User: The target is a PaaI family thioesterase from Xanthobacter.

Target sequence: MAPQLPAPPNGYEPLFAGHLGFSGLTGPYFVRMGEGAPVLGFRVEERHLNPSGVCHGGALAAFADYLAVIVRHVAGATDFSTPTVTLSIDYLAPVPLGSWVELNGRLLRRTKSLLFGDGIMQVDGAVVTRVDAIFTLGRPRADLGFDIPPGVVSAV

Starting minibinder: MDYGELDPDDREALEEYVQTPNTEGVENPDGEPLTPEERERLEEYDRQKRAAQVETVLRAYER

Modelled complex:
């Protein structure tokens, strides 16, 4: 039996309302609301590891794509789809098993057609990954399940 | 994906994006702070990377 991993740090709540295919395989993911942009988090588990025993770059890339959640929220665009046009990732340090990885993102600009964002992933305050992305500001959608749960948003 | 057409505001935003570095908090692998020269080199890397991303967007929207 694998050891149980620590609970998320204080203030984090489950990010998605349920199993959502790929996010169910690559997560679980969490969100911490605050005065600024929401912060996303996940714990590196054995299923995320590469053969060298550190977090797979692909697992970090899956997490990086959720920068869209942050920028969509800050832009007031949570009822729109935001397909990724380009996602660029710089891997700066290995991320060990058991690490709590936090994604801090910023909305750079919202236009009629586009959302611009960047961010960093940190472990214990050290930057381990950088993320840069442009998303399409797409069609309005009712509820995708790929967003911050309403109860978590209102608790801020 | 139907990208539509970029207006002048979209194009201005693409240009601003290229000029906005993402270097805050980045350190050398040994944990030492970046020197000003190292930070400038990282900012130039960011500008080049973002210029390539912008070219991708422009090609997608102007087909």
């Amino acid at each position: 039996m694998a050891p149980q991993l620590p609970a998320p740090p204080n203030g984090y709540e489950p990010l998605f309302a349920g199993h959502l295919g790929f996010s169910g395989l690559t997560g679980p993911y969490f969100v911490r609301m605050g005065e600024g942009a929401p912060v996303l988090g996940f714990r590196v588990e054995e299923r995320h590891l590469n053969p060298s025993g550190v977090c797979h770059g692909g697992a970090l890339a899956a997490f990086a794509d959720y920068l869209a959640v942050i920028v969509r929220h800050v832009a007031g665009a949570t009822d729109f789809s935001t397909p990724t046009v380009t996602l660029s990732i710089d891997y700066l340090a290995p991320v060990p098993l058991g690490s709590w990885v936090e994604l801090n993102g910023r909305l750079l600009r919202r236009t009629k057609s586009l959302l611009f964002g960047d961010g960093i992933m940190q472990v214990d305050g050290a930057v381990v990954t950088r993320v840069d992305a442009i998303f399409t500001l797409g069609r309005p959608r009712a509820d995708l399940g790929f967003d911050i749960p309403p109860g978590v948003v209102s608790a801020v | 994906m139907d990208y539509g057409e970029l207006d002048p505001d979209d194009r201005e935003a693409l240009e601003e994006y290229v000029q906005t570095p993402n270097t805050e908090g980045v350190e050398n692998p040994d944990g030492e702070p970046l020197t000003p020269e190292e930070r400038e080199r990282l900012e130039e890397y960011d500008r080049q990377k973002r210029a390539a991303q912008v070219e991708t967007v422009l090609r997608a929207y102007e087909r």

All structures and effects here are computed by modelling and comparing interfaces, not measured.

What does E to R at position 32 of the binder do?

Reply: E32 lies in a loop and has no lasting contact with the target. The substitution is predicted to be beneficial, and this mutant becomes the parent sequence. R32 makes no steady contact either. Binder Y17 gains a hydrogen bond to the backbone of target A133, but the contacts don't explain how such a distant change helps.

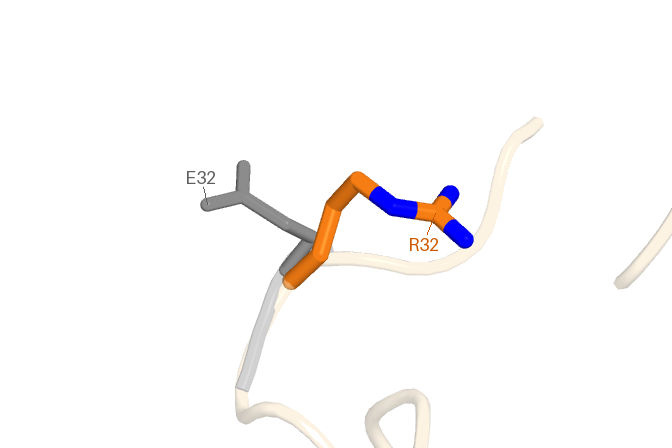
E to R at position 32, with no target residue near enough to draw; close-ups show old side chains in gray, new ones in orange and target residues in blue. Only one of the repeated predictions is pictured each time, with dashes for its possible hydrogen bonds; only those that persist from model to model count as bonds in the text.

User: What about D to T at position 10, Y to Q at position 17 and K to E at position 49?

Reply: In the first helix, D10 hydrogen-bonds to target T111 and S113, while Y17 rests on target L108, F116 and I134 and bonds to A133. In the second helix, K49 forms salt bridges with target D90 and D132. This mutant is far less likely to bind, by the model, and is dropped. It has no reliable placement on the target. Losing an aromatic ring or putting an acid beside two aspartates could each be costly, but the three effects can't be separated here.

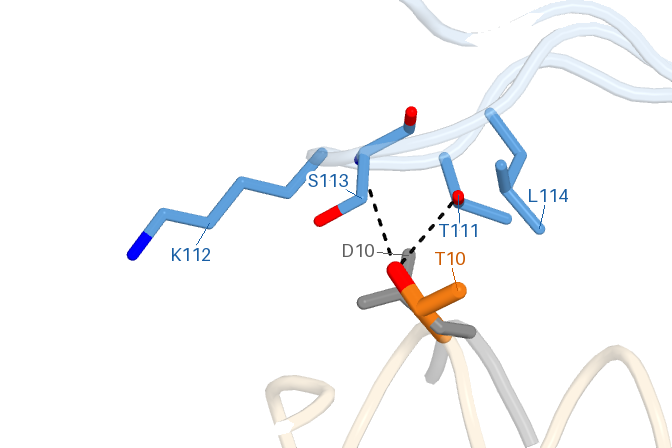
D to T at position 10, with target T111, K112, S113 and L114.

User: And E to D at position 5, L to I at position 6 and Y to F at position 61?

Reply: Loop residues E5 and L6 graze target S113, and L6 also brushes L114. Y61, in the second helix, lies against target L114 and hydrogen-bonds to T136. The mutant is expected to be a weaker binder, so the parent sequence stays. D5 and I6 lose touch with the target, F61 has no hydroxyl for T136, and binder L14 leaves target L114. Looser packing here may be responsible, though no single substitution can be blamed.

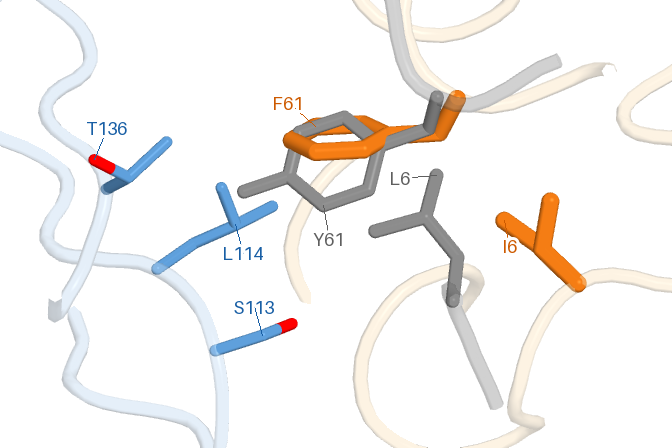
Y to F at position 61 and L to I at position 6, with target S113, L114 and T136.

User: How does R to K at position 50 fare?

Reply: R50, in the second helix, makes salt bridges with target D118 and D132. By the model, the mutant is more likely to bind, and it takes over as the parent sequence. K50 packs against D132 and keeps only that bridge. Binder N22 gains hydrogen bonds to target D132 and the V131 backbone, and binder T20 settles on target L108. A slimmer side chain may give this loop room to seat itself.

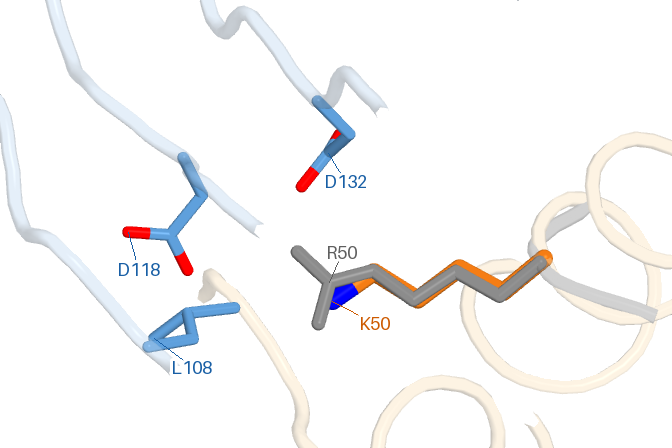
R to K at position 50, with target L108, D118 and D132.

User: What happens with L to Y at position 42?

Reply: L42, also in the second helix, leans on target R130. The substitution is predicted to be deleterious and is not kept. Y42 holds that contact and adds a hydrogen bond to R130, but binder V26 loses target L92. The larger ring may disturb the neighboring packing by more than a hydrogen bond repays.

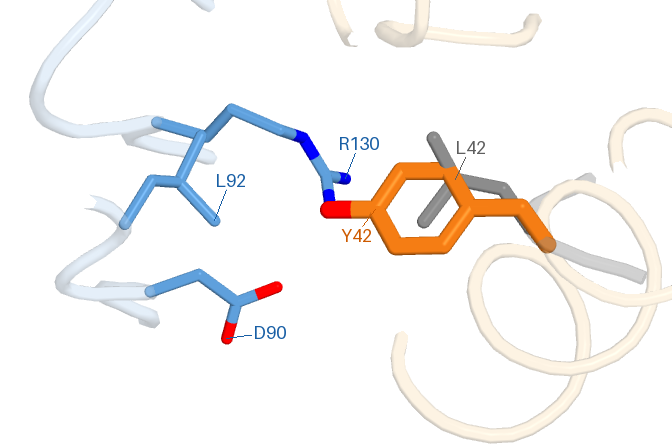
L to Y at position 42, with target D90, L92 and R130.

User: And D to E at position 10?

Reply: D10 hydrogen-bonds to target T111 and to both the side chain and backbone of S113. The change is predicted to be neutral, leaving the parent sequence in place. E10 preserves these bonds and packs against T111, while binder L6, L14 and V57 lose contact with target L114. Either acid seems able to serve this loop.

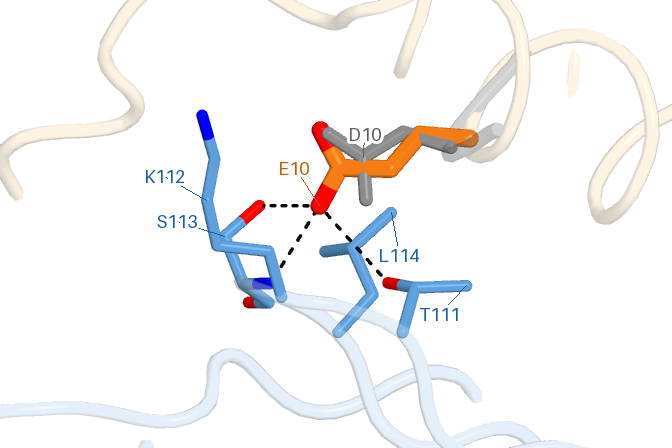
D to E at position 10, with target T111, K112, S113 and L114.

User: What about D to Q at position 2?

Reply: D2, near the binder's N-terminus, only skims target R139. Predicted binding is about the same, and the substitution is not adopted. Q2 has no steady partner, and binder M1 comes off target P83, suggesting that this tip contributes little.

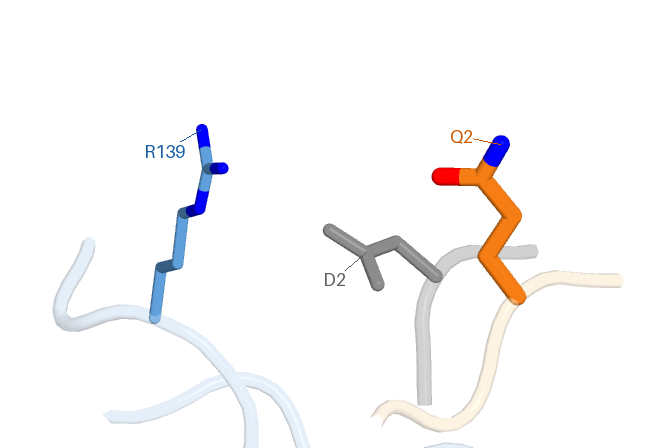
D to Q at position 2, with target R139.

User: Suppose we combine D to E at position 10, E to I at position 16 and V to M at position 57?

Reply: D10 bonds to target T111 and S113, and E16, in the same helix, forms a salt bridge with target R109. V57, in the second helix, sits against target V85, L114 and I134. This mutant is less likely to bind, by the model, and is set aside. E10 loses S113, I16 hardly reaches R109, and M57 loses L114. Since E10 alone is neutral, the other two substitutions or the combination probably account for the decline.

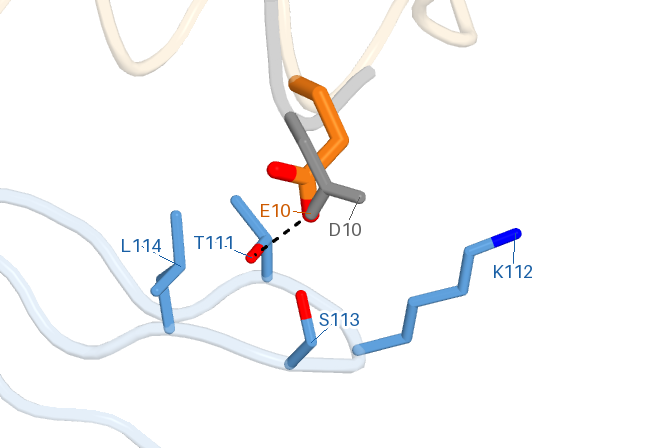
D to E at position 10, with target T111, K112, S113 and L114.

User: What does Y to Q at position 17 do alone?

Reply: Y17 covers target L108, F116 and I134 and hydrogen-bonds to the A133 backbone. The mutant is expected to be a much weaker binder and is discarded. The model finds no dependable way to dock it. Glutamine can form hydrogen bonds, but probably cannot replace a broad ring on this hydrophobic patch. That loss could be enough to explain the earlier triple mutant containing Q17.

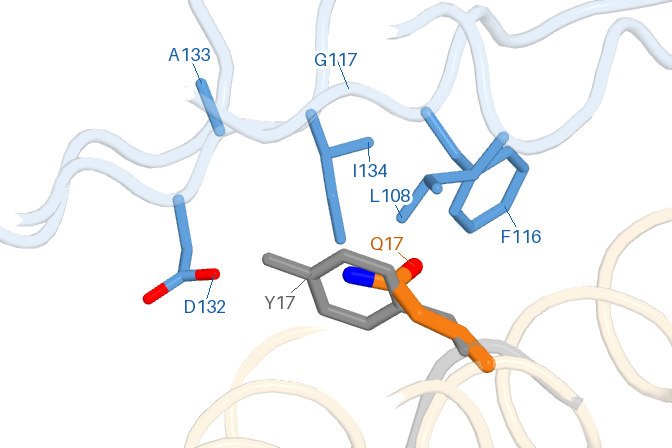
Y to Q at position 17, with target L108, F116, G117, D132, A133 and I134.

User: And K to L at position 50?

Reply: K50 packs against target D132 and forms a salt bridge with it. The substitution is predicted to be neutral, so lysine stays. L50 keeps the packing without the charge, while binder P21 and N22 lose hydrogen bonds to target R106 and D132, respectively. The salt bridge appears dispensable, which fits the idea that lysine's advantage over arginine lies in its shape.

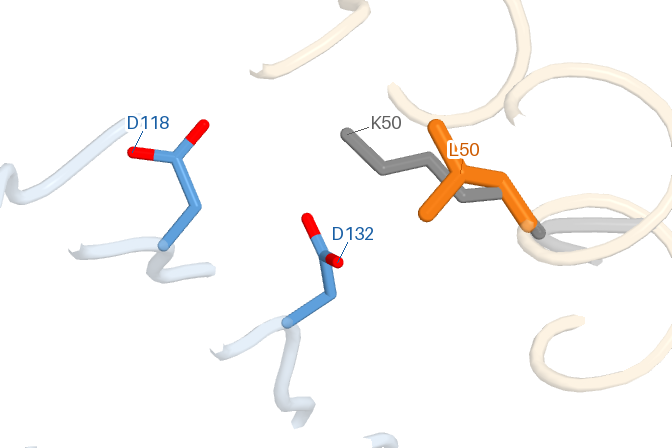
K to L at position 50, with target D118 and D132.

User: How about Y to F at position 3, N to T at position 22 and Y to F at position 61?

Reply: Y3 lightly touches target V85 and T136, and Y61 rests on target L114. Loop residue N22 packs on target D118 and hydrogen-bonds to D132 and the backbone of G119 and V131, while its own backbone bonds to R130. The combination is predicted to be strongly deleterious and is not carried forward. F3 packs against T136 and F61 keeps L114. T22 bonds to D118, D132 and R130 but misses G119 and V131. Asparagine's amide can both donate and accept bonds to a backbone, so its loss is a plausible cause, though not an isolated one.

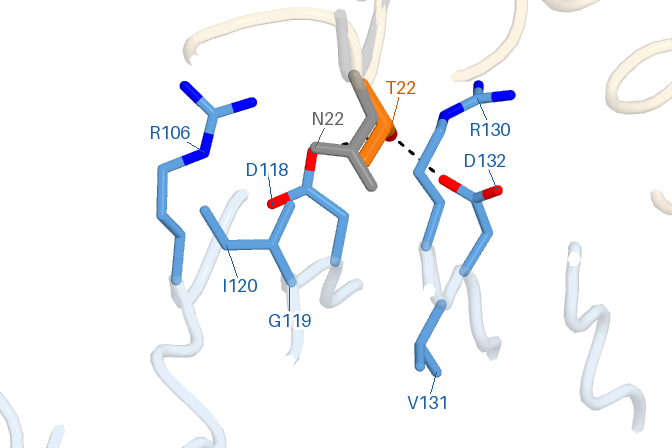
N to T at position 22, with target R106, D118, G119, I120, R130, V131 and D132.

User: What is the effect of D to Q at position 9?

Reply: D9, in the first helix, has a salt bridge with target R109. By the model, the mutant is about as likely to bind as the parent sequence, which is retained. Q9 merely brushes target R109 and T111. The bridge may be expendable because binder E16 also pairs with R109.

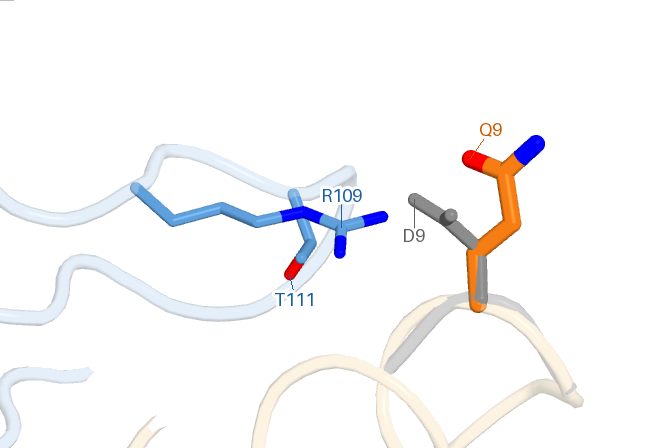
D to Q at position 9, with target R109 and T111.

User: And D to E at position 10, Y to F at position 17 and N to D at position 22?

Reply: D10 bonds to target T111 and S113, Y17 covers the patch around target F116 and bonds to A133, and N22 bonds to target G119, R130, V131 and D132. A far weaker binder is expected, so the parent sequence stands. E10 keeps its bonds, and F17 keeps the patch but loses A133. Of the bonds at position 22, only the one to R130 survives, and D22 places a negative charge beside target D118. Repulsion and lost hydrogen bonds are likely contributors, but the shares of D22 and F17 are unresolved.

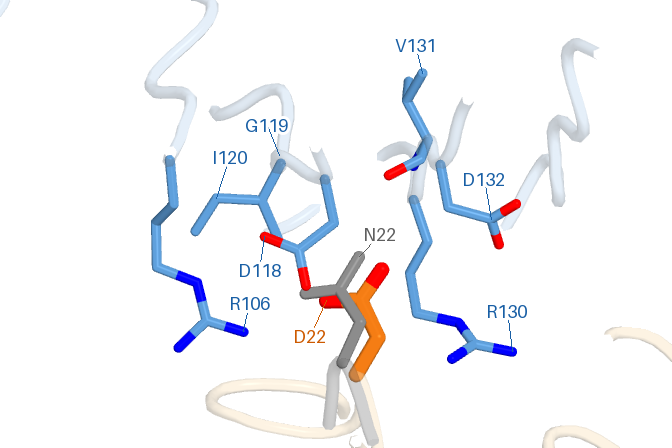
N to D at position 22, with target R106, D118, G119, I120, R130, V131 and D132.

User: What about A to R at position 52, L to K at position 58 and Y to F at position 61?

Reply: All three lie in the second helix, where A52 and L58 have no regular target partner and Y61 rests on target L114. The mutant is expected to be a stronger binder and becomes the parent sequence. R52 and K58 make no steady contacts, F61 spreads across target S113, L114 and T136, and binder Q53 gains a hydrogen bond to target T86. The helix may sit better, but F61 cannot take the credit, since it is never tested alone and also appears in two mutants predicted to be weaker.

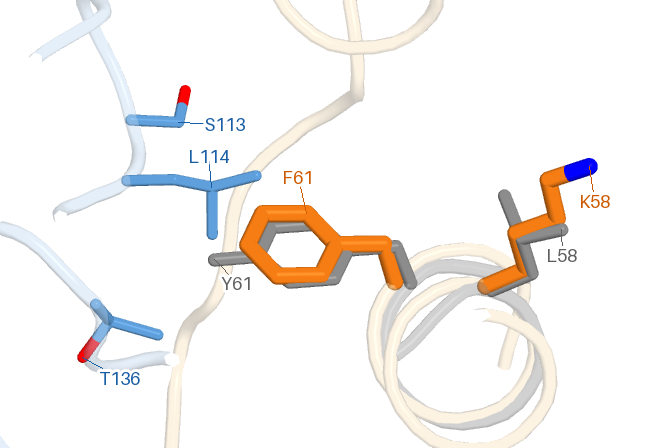
Y to F at position 61 and L to K at position 58, with target S113, L114 and T136.

User: How do P to N at position 21, T to Y at position 23 and K to N at position 50 fare together?

Reply: The P21 backbone hydrogen-bonds to target R106, T23 grazes target R130, and K50 pairs with target D132. The model makes this mutant much less likely to bind, and it is dropped. N21 and Y23 only skim R106 and R130, and N50 loses steady contact. Binder N22, though unchanged, loses its bonds to target G119 and V131. Replacing its neighbors, including a rigid proline, may unsettle the loop, although N50 could also contribute.

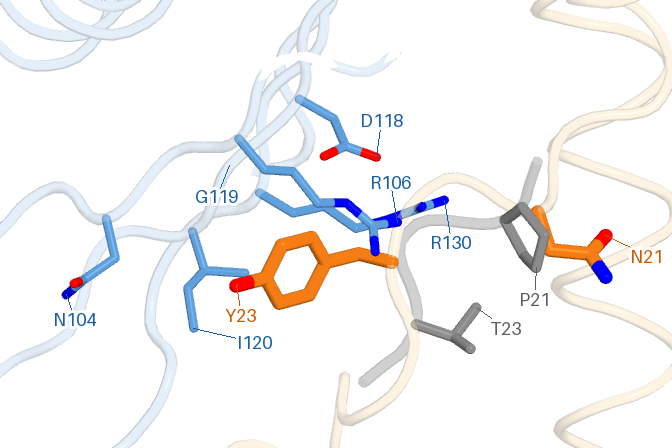
T to Y at position 23 and P to N at position 21, with target N104, R106, D118, G119, I120 and R130.

User: And D to N at position 10?

Reply: D10 hydrogen-bonds to target T111 and S113. The substitution is predicted to be deleterious, so aspartate remains. N10 keeps both bonds and packs against target T111 and L114, while binder M1, Y3 and L14 lose contacts. Because glutamate is tolerated, the negative charge may matter, perhaps owing to nearby target R109 and K112.

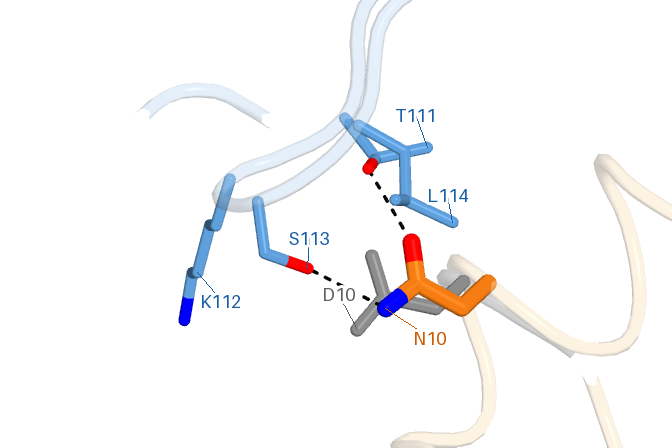
D to N at position 10, with target T111, K112, S113 and L114.

User: What does V to L at position 57 do?

Reply: V57 fits against target V85, L114 and I134. This mutant is expected to be a weaker binder and is not kept. L57 retains only V85, and binder D10 loses its bond to target S113. The site seems to suit a compact side chain, consistent with the longer methionine also losing L114.

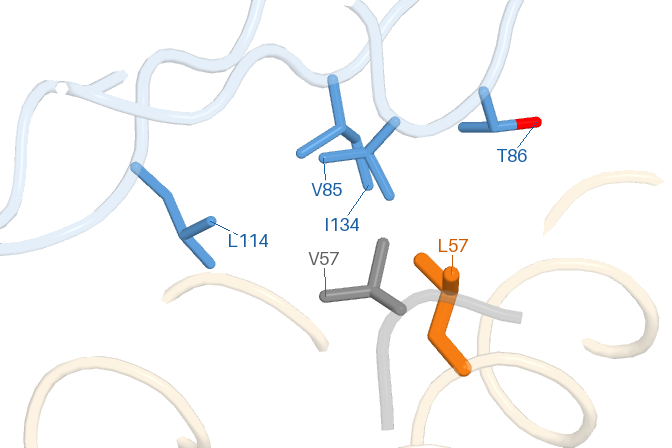
V to L at position 57, with target V85, T86, L114 and I134.

User: And Y to S at position 3?

Reply: Y3, in the N-terminal loop, lies against target T136. The predicted effect is neutral, and the parent sequence is unchanged. S3 makes no lasting contact and binder M1 leaves target P83, again suggesting that the N-terminus matters little.

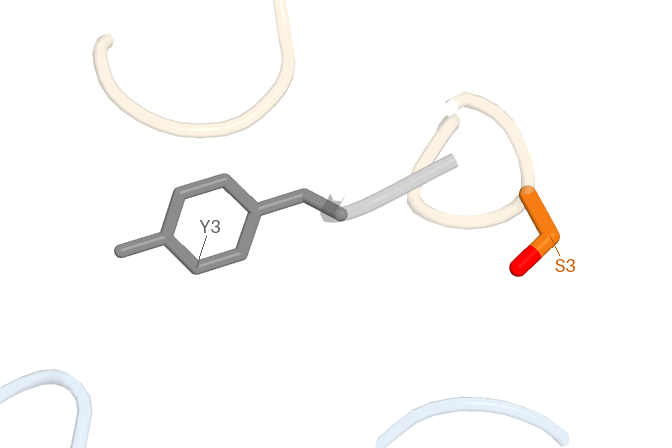
Y to S at position 3, with the old binder laid onto the new pose and no target residue near enough to draw.

User: Which design comes out best, and what does this target want?

Reply: The best carries E to R at position 32, R to K at position 50, A to R at position 52, L to K at position 58 and Y to F at position 61. It is expected to be a much stronger binder than the starting design, and its interface is modelled with confidence.

Final sequence: MDYGELDPDDREALEEYVQTPNTEGVENPDGRPLTPEERERLEEYDRQKKARQVETVKRAFER

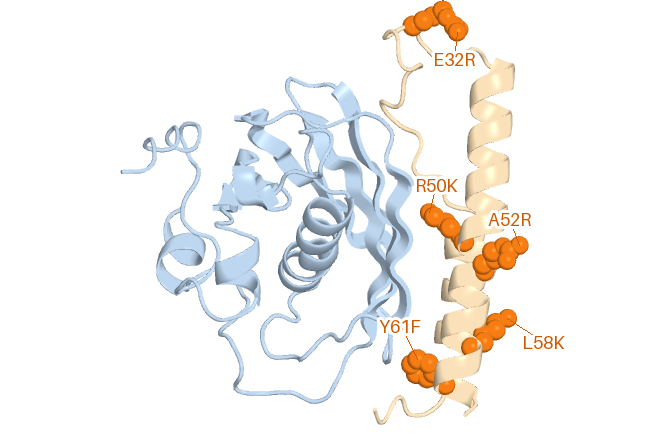
The final complex, with the target in pale blue, the binder in pale orange and side chains that differ from the start as orange spheres.

The predictions favor an aromatic ring at binder position 17, with tyrosine covering target L108, F116 and I134. They favor compact valine at 57 against target V85, L114 and I134, and an acid at 10 for target T111 and S113. Asparagine at 22, bonding to the backbone of target G119 and V131, also looks important, though that evidence comes from combined substitutions. Position 50, beside target D132, does better with lysine than arginine and tolerates leucine. Binder D46 and K49 supply complementary charges to target R130, D90 and D132, but neither is tested alone. Positions 2, 3 and 9 appear forgiving.

The predictions argue against glutamine at 17, asparagine at 10, tyrosine at 42 and longer side chains at 57, and, less certainly, against altering the loop at positions 21 to 23.